The target is a protein of the Vibrionaceae phosphotransferase system (PTS), which bacteria use to import and phosphorylate sugars.

Target sequence: MNIVMITACPSGVANSILAAGLLEQAAAKLGWNAKVECQSSVIDSTPLSTSDIEQADLVVVASDVAIDLSRFAGKKLYQGAINEVIADSVAFLNSASEKAEVLAESEAKAAASSETKKIVAITACPTGVAHTFMAAEALEEEGKRRGHQIKVETRGSVGAKNQLTDQEIADADLVIIAADIEVPLDRFNGKKMYRTKTGPALKKTAEEMDKAFVEASVLSTLGH

The site spans helical surfaces around Ile17 and Phe133, along with loops bearing Val42, Thr127 and Val158. The binder is a 63-residue minibinder with two helices joined by a loop.

Starting binder sequence: SLERRFFRKARRIFRVMRERFLENLRKLKSPEERREYIRLFIRDFRETLDYLIEQYEIIRRAQ

Computed backbone of the complex, before any changes:
Amino acid sequence: MNIVMITACPSGVANSILAAGLLEQAAAKLGWNAKVECQSSVIDSTPLSTSDIEQADLVVVASDVAIDLSRFAGKKLYQGAINEVIADSVAFLNSASEKAEVLAESEAKAAASSETKKIVAITACPTGVAHTFMAAEALEEEGKRRGHQIKVETRGSVGAKNQLTDQEIADADLVIIAADIEVPLDRFNGKKMYRTKTGPALKKTAEEMDKAFVEASVLSTLGH
Amino acid sequence: SLERRFFRKARRIFRVMRERFLENLRKLKSPEERREYIRLFIRDFRETLDYLIEQYEIIRRAQ
């Protein structure tokens, strides 16, 4: 049996990596030919090829976040939580082979992001070095994974990199501020904004981006 | 391969940290400001190490 697998979790790091390893080991025990795409901000992941997907008898998704399923339309697909894999990866794969259902094209399209958004963000911490860089990369990777345009300005008490232009801010559909220090917000007046910290932006990037699209509100800095 | 990918990413993180630290430090002229920035960087470096060690332990357990 040829299978392809996707793992993803809100942090995109520990649990998705662990689940990928456990699923690979479980597939080997079952005698299945498996390829895994692990979606993580820490590990460079190689996407499944079109050929891998075409040859697959089963698609297995272990994810605690919404992922784009459009490339799996017409394939037998089973989706479950990361914790189910961690608890018993062999049982998870056996359940997948028994319970997988063909993903209808309408379901695949509904699960896919159909609209490109323009996101601008700031990441900021006292040094402007590690947390800003890592959080910025996490946000960029997640935005691109969702099919969005994203630019992230990184700031510290001393310097800034990749600074946003007035035009980029004006064109943005969403502003994300992931800051551990105060940053000037005046240039974002009138824009939908979501505020968080560098830690959550790095460790729970997908969750924070989901919240950003739902919870963002228009900034009013004067008199409010 | 997971381990190899992890160390490639970790090396890149530390390279960027070094480059940006030195660049920002050169912008500070006051001995007081430079000393405080160095203290903040040392804390940032330790926190980055702790984070990467934690992530490595998870990958190690997966083998």

Every structure and binding effect described here comes from computation, and none has been measured. Changes always refer to the binder, and each variant is built on and compared with the running best, initially the starting design.

Should I expect leucine 28 to tyrosine with alanine 62 to isoleucine to boost binding? Leu28, in the loop, touches target Val158, and Ala62, near the end of the second helix, touches target Leu18.

Prediction: No, expect about the same binding, so the starting design stays. Tyr28 keeps the Val158 contact and Ile62 also reaches target Ile17, so both positions seem to have room for larger side chains.

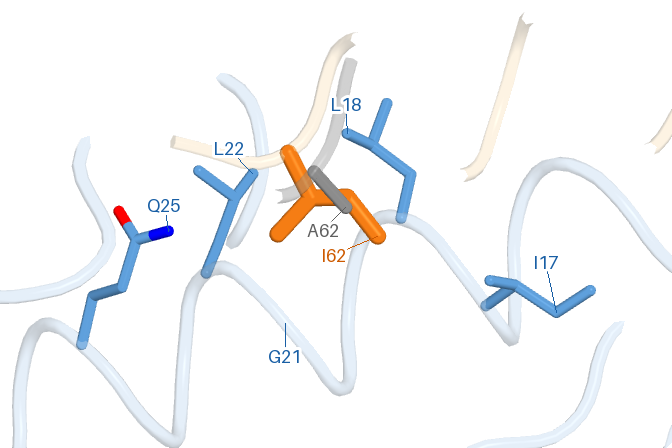
Alanine 62 to isoleucine beside target Ile17 and Leu18, with the old side chain gray, the new one orange and target residues blue. These views use one predicted model apiece and draw its polar contacts as dashes; some don't hold up in repeat predictions, and the text doesn't count them.

Is binding enhanced by lysine 9 to leucine with alanine 62 to valine? Lys9, on the first helix, forms salt bridges with target Glu137 and Glu141, while Ala62 rests on target Leu18.

Prediction: No, it is diminished, and the variant is dropped. It has no reliable modelled pose. Since position 62 tolerated isoleucine, the likelier cause is leucine's inability to pair with the glutamates.

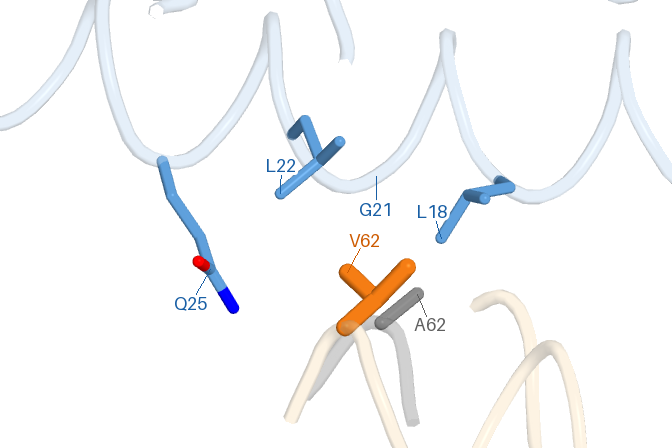
Alanine 62 to valine near target Leu18, Gly21 and Leu22.

Should arginine 20 to phenylalanine be considered a gain-of-binding variant? Arg20, on the first helix, lies against target Val129 and Phe133.

Prediction: No, it loses binding and is set aside. Its placement on the target is uncertain. A broad, rigid ring may fit poorly where arginine's slender chain lay.

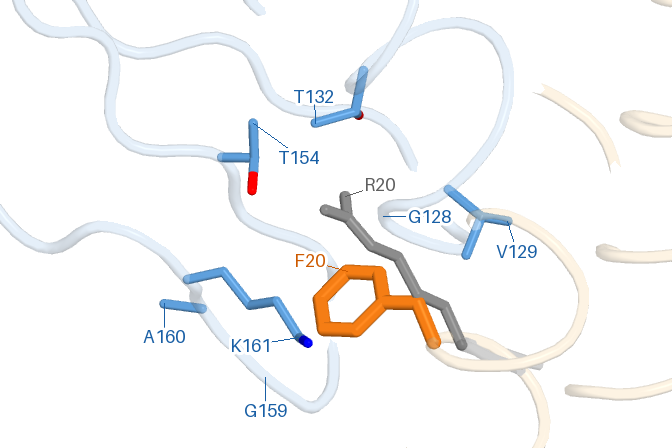
Arginine 20 to phenylalanine near target Val129, Thr154 and Lys161.

What is the expected outcome of arginine 5 to phenylalanine, aspartate 44 to proline and isoleucine 58 to valine? Arg5 touches target Ile43, and Ile58 touches target Ala14. Binder Asp44 hydrogen-bonds to target Thr127, His131 and the Ala130 backbone.

Prediction: Likely severely impaired, so none is kept. No dependable pose emerges. Proline is the main suspect, as it removes those hydrogen bonds and tends to disrupt a helix, but its effect is not isolated.

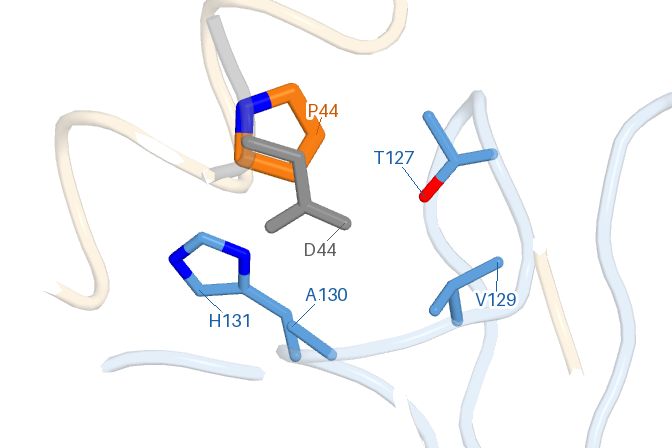
Aspartate 44 to proline near target Thr127, Ala130 and His131, with the variant laid onto the earlier design's pose.

Were the binder to carry arginine 20 to lysine, glutamate 23 to glutamine and tyrosine 37 to lysine, how would it fare? Arg20 contacts target Val129 and Phe133, Glu23 pairs with target Lys161, and Tyr37 rests on target Thr127 and hydrogen-bonds to its backbone.

Prediction: Likely far worse than the running best, which stands. The complex cannot be modelled with confidence. Losing a salt bridge and an aromatic ring while adding positive charge near target Lys161 could all contribute.

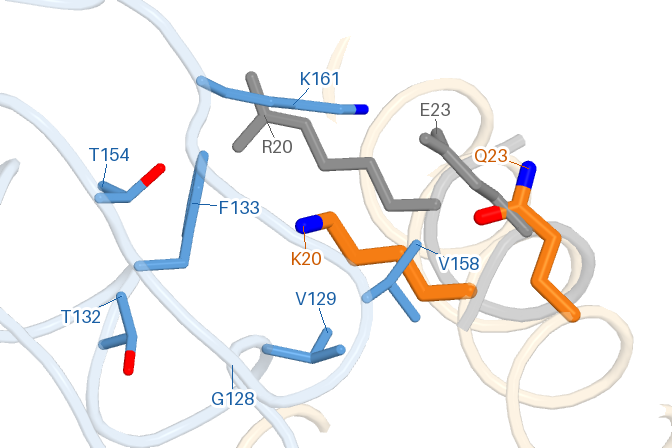
Arginine 20 to lysine and glutamate 23 to glutamine near target Val129, Phe133 and Lys161.

If only improved binders are worth making, does valine 16 to leucine with tyrosine 37 to phenylalanine and tyrosine 51 to phenylalanine qualify? Val16 touches target Phe133, Tyr37 bonds to the target Thr127 backbone, and Tyr51 meets target Met134, Leu202 and Lys203.

Prediction: It doesn't; binding goes down. Leu16 still touches Phe133, Phe37 loses the hydrogen bond but adds target Val158, and Phe51 trades Lys203 for target Val42. These shifts do not reveal which change is responsible.

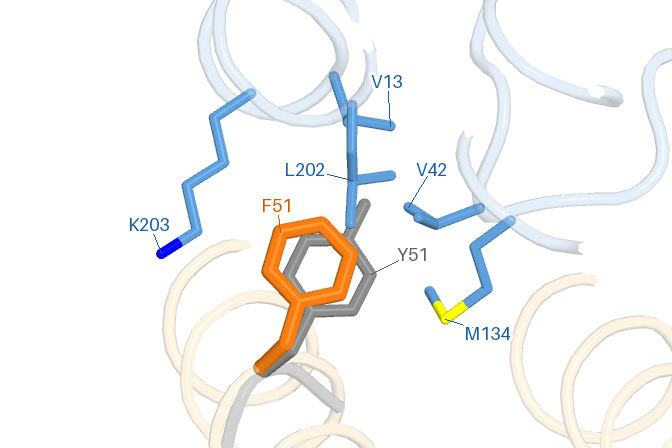
Tyrosine 51 to phenylalanine among target Val42, Met134, Leu202 and Lys203.

Should I expect arginine 20 to alanine with asparagine 24 to glutamine to boost binding? Arg20 covers target Val129 and Phe133, while Asn24 hydrogen-bonds to the target Thr127 backbone and touches target Val158.

Prediction: No, expect a steep decline, and both are discarded. There is no trustworthy pose. Alanine may leave hydrophobic surface uncovered, and the longer glutamine may misplace the hydrogen-bonding amide.

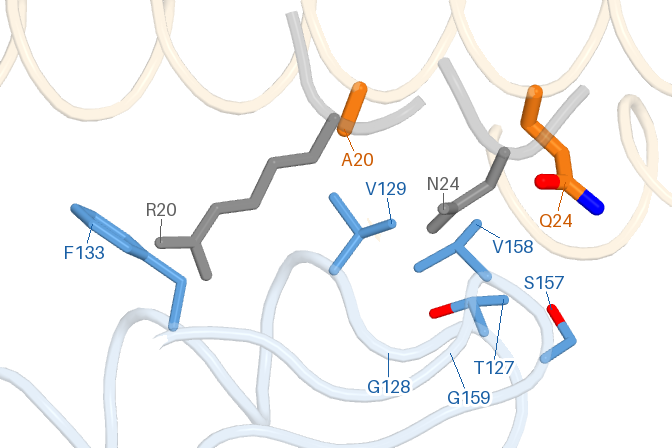
Arginine 20 to alanine and asparagine 24 to glutamine near target Thr127, Val129, Phe133 and Val158.

Is binding enhanced by lysine 9 to tyrosine, tyrosine 51 to valine and isoleucine 58 to phenylalanine? Lys9 pairs with target Glu137 and Glu141, Tyr51 contacts target Met134, Leu202 and Lys203, and Ile58 meets target Ala14.

Prediction: No, it is diminished, leaving the running best in place. The pose is unresolved. A second setback without Lys9 suggests its charge matters, though the size changes at 51 and 58 could also hurt.

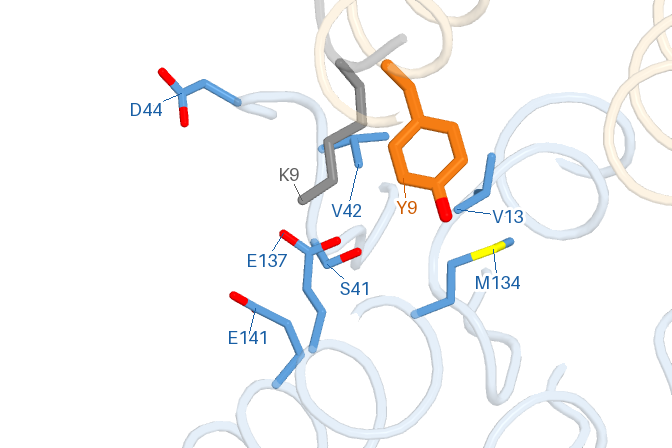
Lysine 9 to tyrosine near target Glu137 and Glu141.

Should asparagine 24 to glutamate be considered a gain-of-binding variant? Asn24 sits against target Val158 and bonds to the target Thr127 backbone.

Prediction: No, it loses binding and is rejected. No convincing pose is found. Glutamate is longer and charged, and glutamine also appeared in a setback, so this spot probably suits a short, neutral amide.

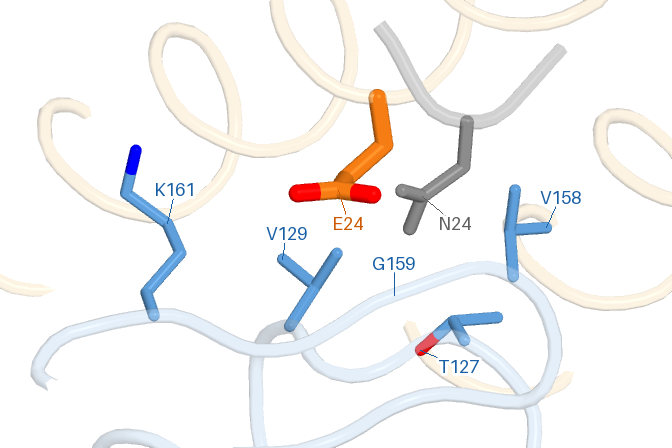
Asparagine 24 to glutamate near target Thr127 and Val158.

What is the expected outcome of isoleucine 13 to valine, glutamate 47 to tyrosine and glutamine 63 to phenylalanine? Ile13 touches target Met134, Glu47 touches target His131, and the terminal Gln63 only grazes target Gln25.

Prediction: Likely comparable to the running best, which is retained. Val13 and Tyr47 keep the same partners, and Phe63 finds no lasting contact. These positions appear fairly tolerant.

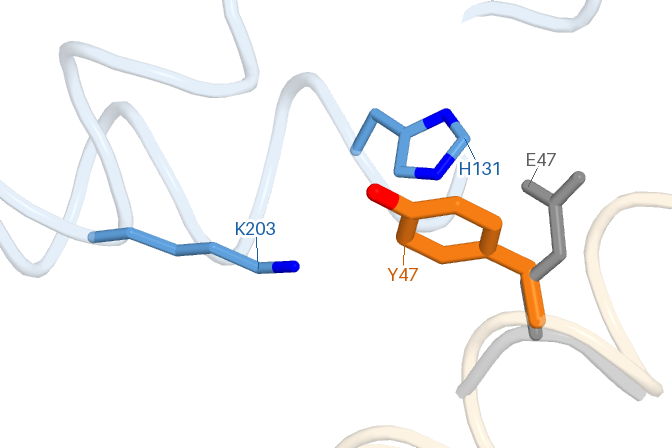
Glutamate 47 to tyrosine near target His131 and Lys203.

Were the binder to carry phenylalanine 41 to valine, how would it fare? Phe41, on the second helix, just brushes target Thr127 and Val129.

Prediction: Likely on par with the running best, so it is not adopted. Val41 settles against Thr127, and binder Arg20 gains a hydrogen bond to target Thr154. The ring seems dispensable here.

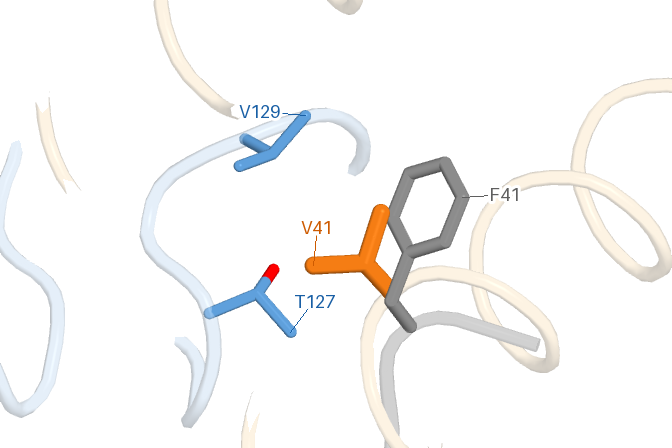
Phenylalanine 41 to valine beside target Thr127 and Val129.

If only improved binders are worth making, does tyrosine 37 to phenylalanine with glutamine 55 to serine qualify? Tyr37 lies on target Thr127 and bonds to its backbone, while Gln55 skims target Val13, Ala14 and Val42.

Prediction: It qualifies; binding goes up, and this becomes the running best. Phe37 stays on Thr127 without the hydrogen bond, and Ser55 sits against Val42. Binder Arg5 and Arg8 newly engage target Asp44. The smaller residue at 55 may allow closer seating, though neither change is tested alone.

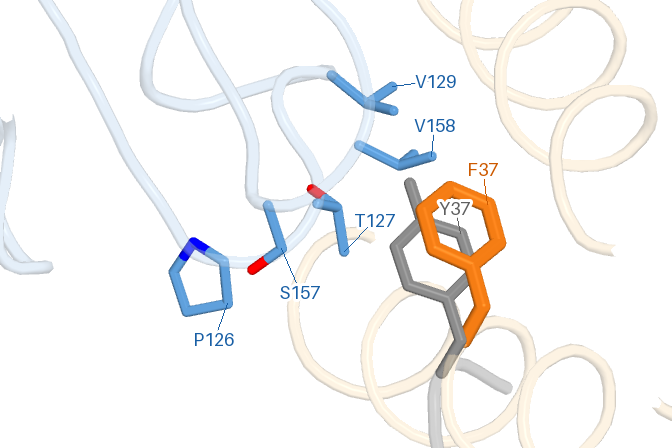
Tyrosine 37 to phenylalanine near target Pro126, Thr127 and Val158.

Should I expect methionine 17 to leucine to boost binding? Met17, midway along the first helix, contacts target Val129 and Ala130.

Prediction: Yes, a boost is likely, and Leu17 is carried forward. It keeps both partners and adds target Phe133, although binder Asp44 loses hydrogen bonds to target Thr127 and Ala130. A less flexible hydrophobic side chain probably fills this patch better.

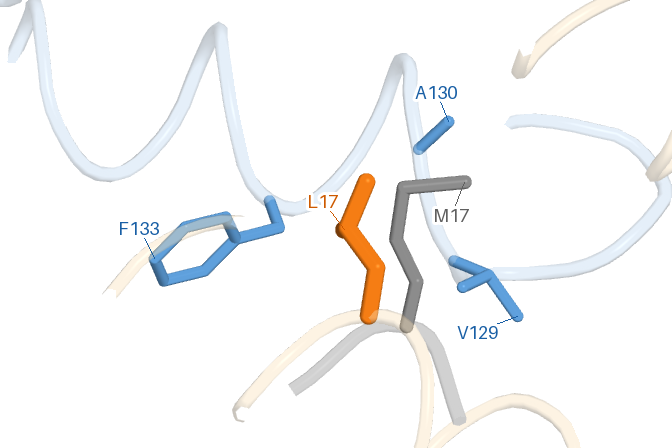
Methionine 17 to leucine against target Val129, Ala130 and Phe133.

Is binding enhanced by arginine 5 to tryptophan, phenylalanine 41 to tyrosine and threonine 48 to isoleucine? Arg5 now forms a salt bridge with target Glu24 and hydrogen bonds with the target Val36 and Asp44 backbones. Phe41 touches target Val129, and Thr48 touches target Met134.

Prediction: No, it is diminished, and the variant is dropped. Trp5 lies among target Val13, Ile17, Val42 and Ile43, Tyr41 keeps Val129, and Ile48 adds target Ala130. Arg5's polar links disappear, as does binder Arg8's salt bridge to target Asp44, which may outweigh the added packing.

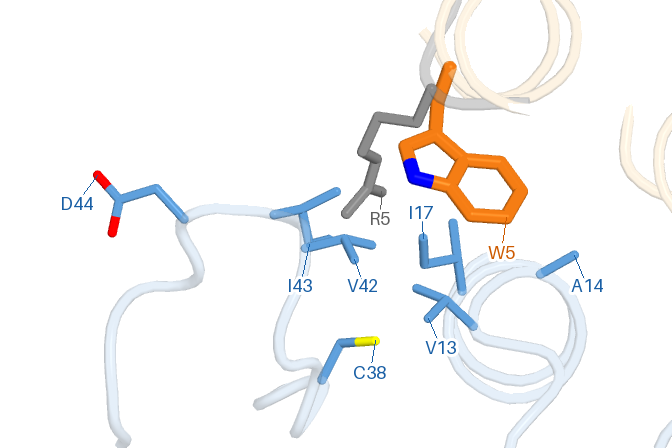
Arginine 5 to tryptophan among target Val13, Ile17, Val42 and Ile43.

Should leucine 28 to isoleucine with threonine 48 to isoleucine and alanine 62 to leucine be considered a gain-of-binding variant? Leu28 touches target Val158 and Thr48 touches target Met134. Ala62 meets target Leu18 and Gly21, with a backbone hydrogen bond to target Gln25.

Prediction: Yes, it gains binding, and all three enter the running best. Ile28 and Ile48 keep their partners, while Leu62 extends to target Leu22. Better hydrophobic coverage is a plausible reason, with credit shared. Ile48's presence here suggests it was not the problem in the previous variant.

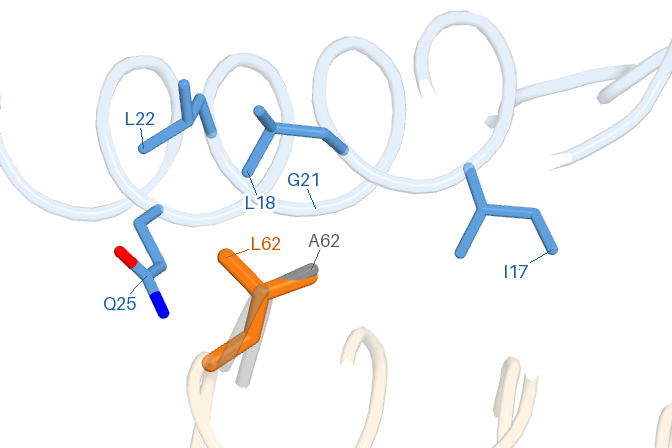
Alanine 62 to leucine beside target Leu18, Gly21, Leu22 and Gln25.

What is the expected outcome of leucine 17 to phenylalanine, arginine 20 to isoleucine and serine 55 to alanine? Leu17 contacts target Val129, Ala130 and Phe133. Arg20 contacts target Val129, Phe133 and Lys161, and Ser55 meets target Val42.

Prediction: Likely improved, making this the running best. Phe17 adds target Met134, Ile20 keeps Val129 and Phe133 but leaves Lys161, and Ala55 stays on Val42. Together they probably match these nonpolar surfaces better. Position 20 evidently can do without a charge, so its earlier setbacks may reflect shape or accompanying changes.

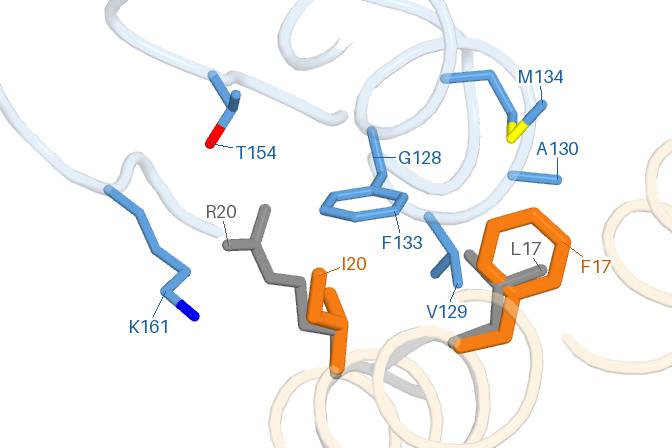
Leucine 17 to phenylalanine and arginine 20 to isoleucine against target Val129, Ala130, Phe133 and Met134.

Were the binder to carry arginine 5 to histidine, phenylalanine 6 to methionine and phenylalanine 41 to methionine, how would it fare? Arg5 bonds with target Glu24, Val36 and Asp44, Phe6 rests on target Ile43, and Phe41 rests on target Val129.

Prediction: Likely far worse than the running best, which stands. No credible pose results. Histidine lacks arginine's reach and dependable charge, which fits the other setbacks involving position 5, though the methionines may contribute.

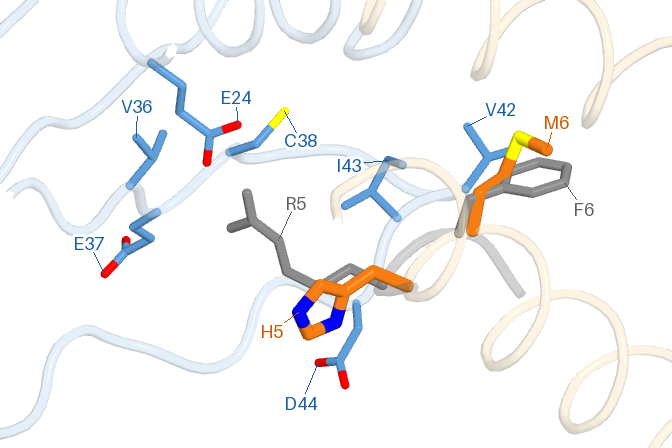
Arginine 5 to histidine and phenylalanine 6 to methionine near target Glu24, Val36 and Ile43, with the variant laid onto the earlier design's pose.

If only improved binders are worth making, does isoleucine 28 to valine qualify? Ile28 lies against target Val158.

Prediction: It doesn't; binding is flat, and Ile28 stays. The shorter valine scarcely reaches Val158, suggesting that this loop contact contributes little.

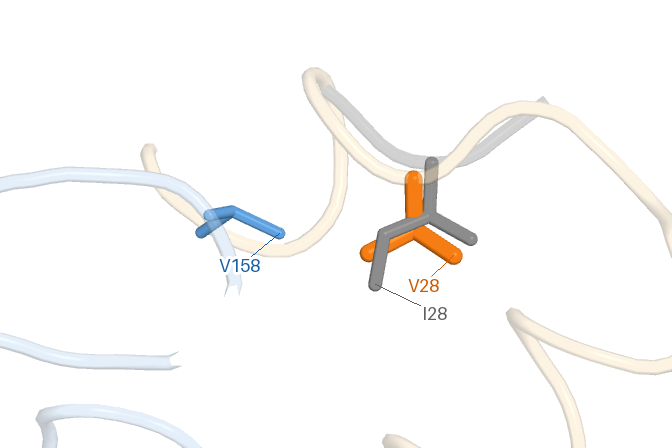
Isoleucine 28 to valine beside target Val158.

The overall best design differs from the start at Phe17, Ile20, Ile28, Phe37, Ile48, Ala55 and Leu62. It is predicted to bind far better, with a confidently modelled interface.

Final binder sequence: SLERRFFRKARRIFRVFREIFLENLRKIKSPEERREFIRLFIRDFREILDYLIEAYEIIRRLQ

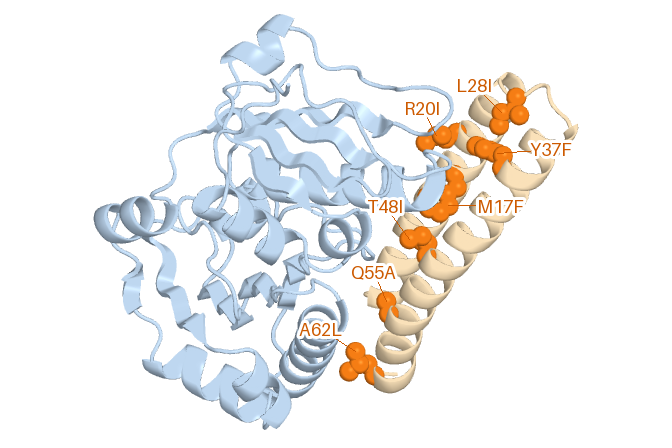
The whole final complex, with the target pale blue, the binder pale orange and side chains that differ from the start as orange spheres.

The predictions favor hydrophobic coverage of target Val129, Ala130, Phe133 and Met134, supplied by binder Phe17, Ile20 and Ile48. They also favor a ring at 37 against target Thr127, a small residue at 55 against target Val42, and leucine at 62 against target Leu18 and Leu22. Most of these arrived in combinations, and only leucine at 17 shows a predicted gain on its own.

Around this core, the predictions favor keeping binder Arg5 for target Glu24 and the nearby backbone, Lys9 for target Glu141, and Asn24 for the target Thr127 backbone. Tyr51, which ends up hydrogen-bonded to target Ser41, also seems worth keeping, while positions 13, 28, 41 and 47 look more forgiving. The clearest changes to avoid are phenylalanine at 20 and glutamate at 24. Evidence from combined changes also argues against proline at 44 and against giving up the positive charges at 5 and 9.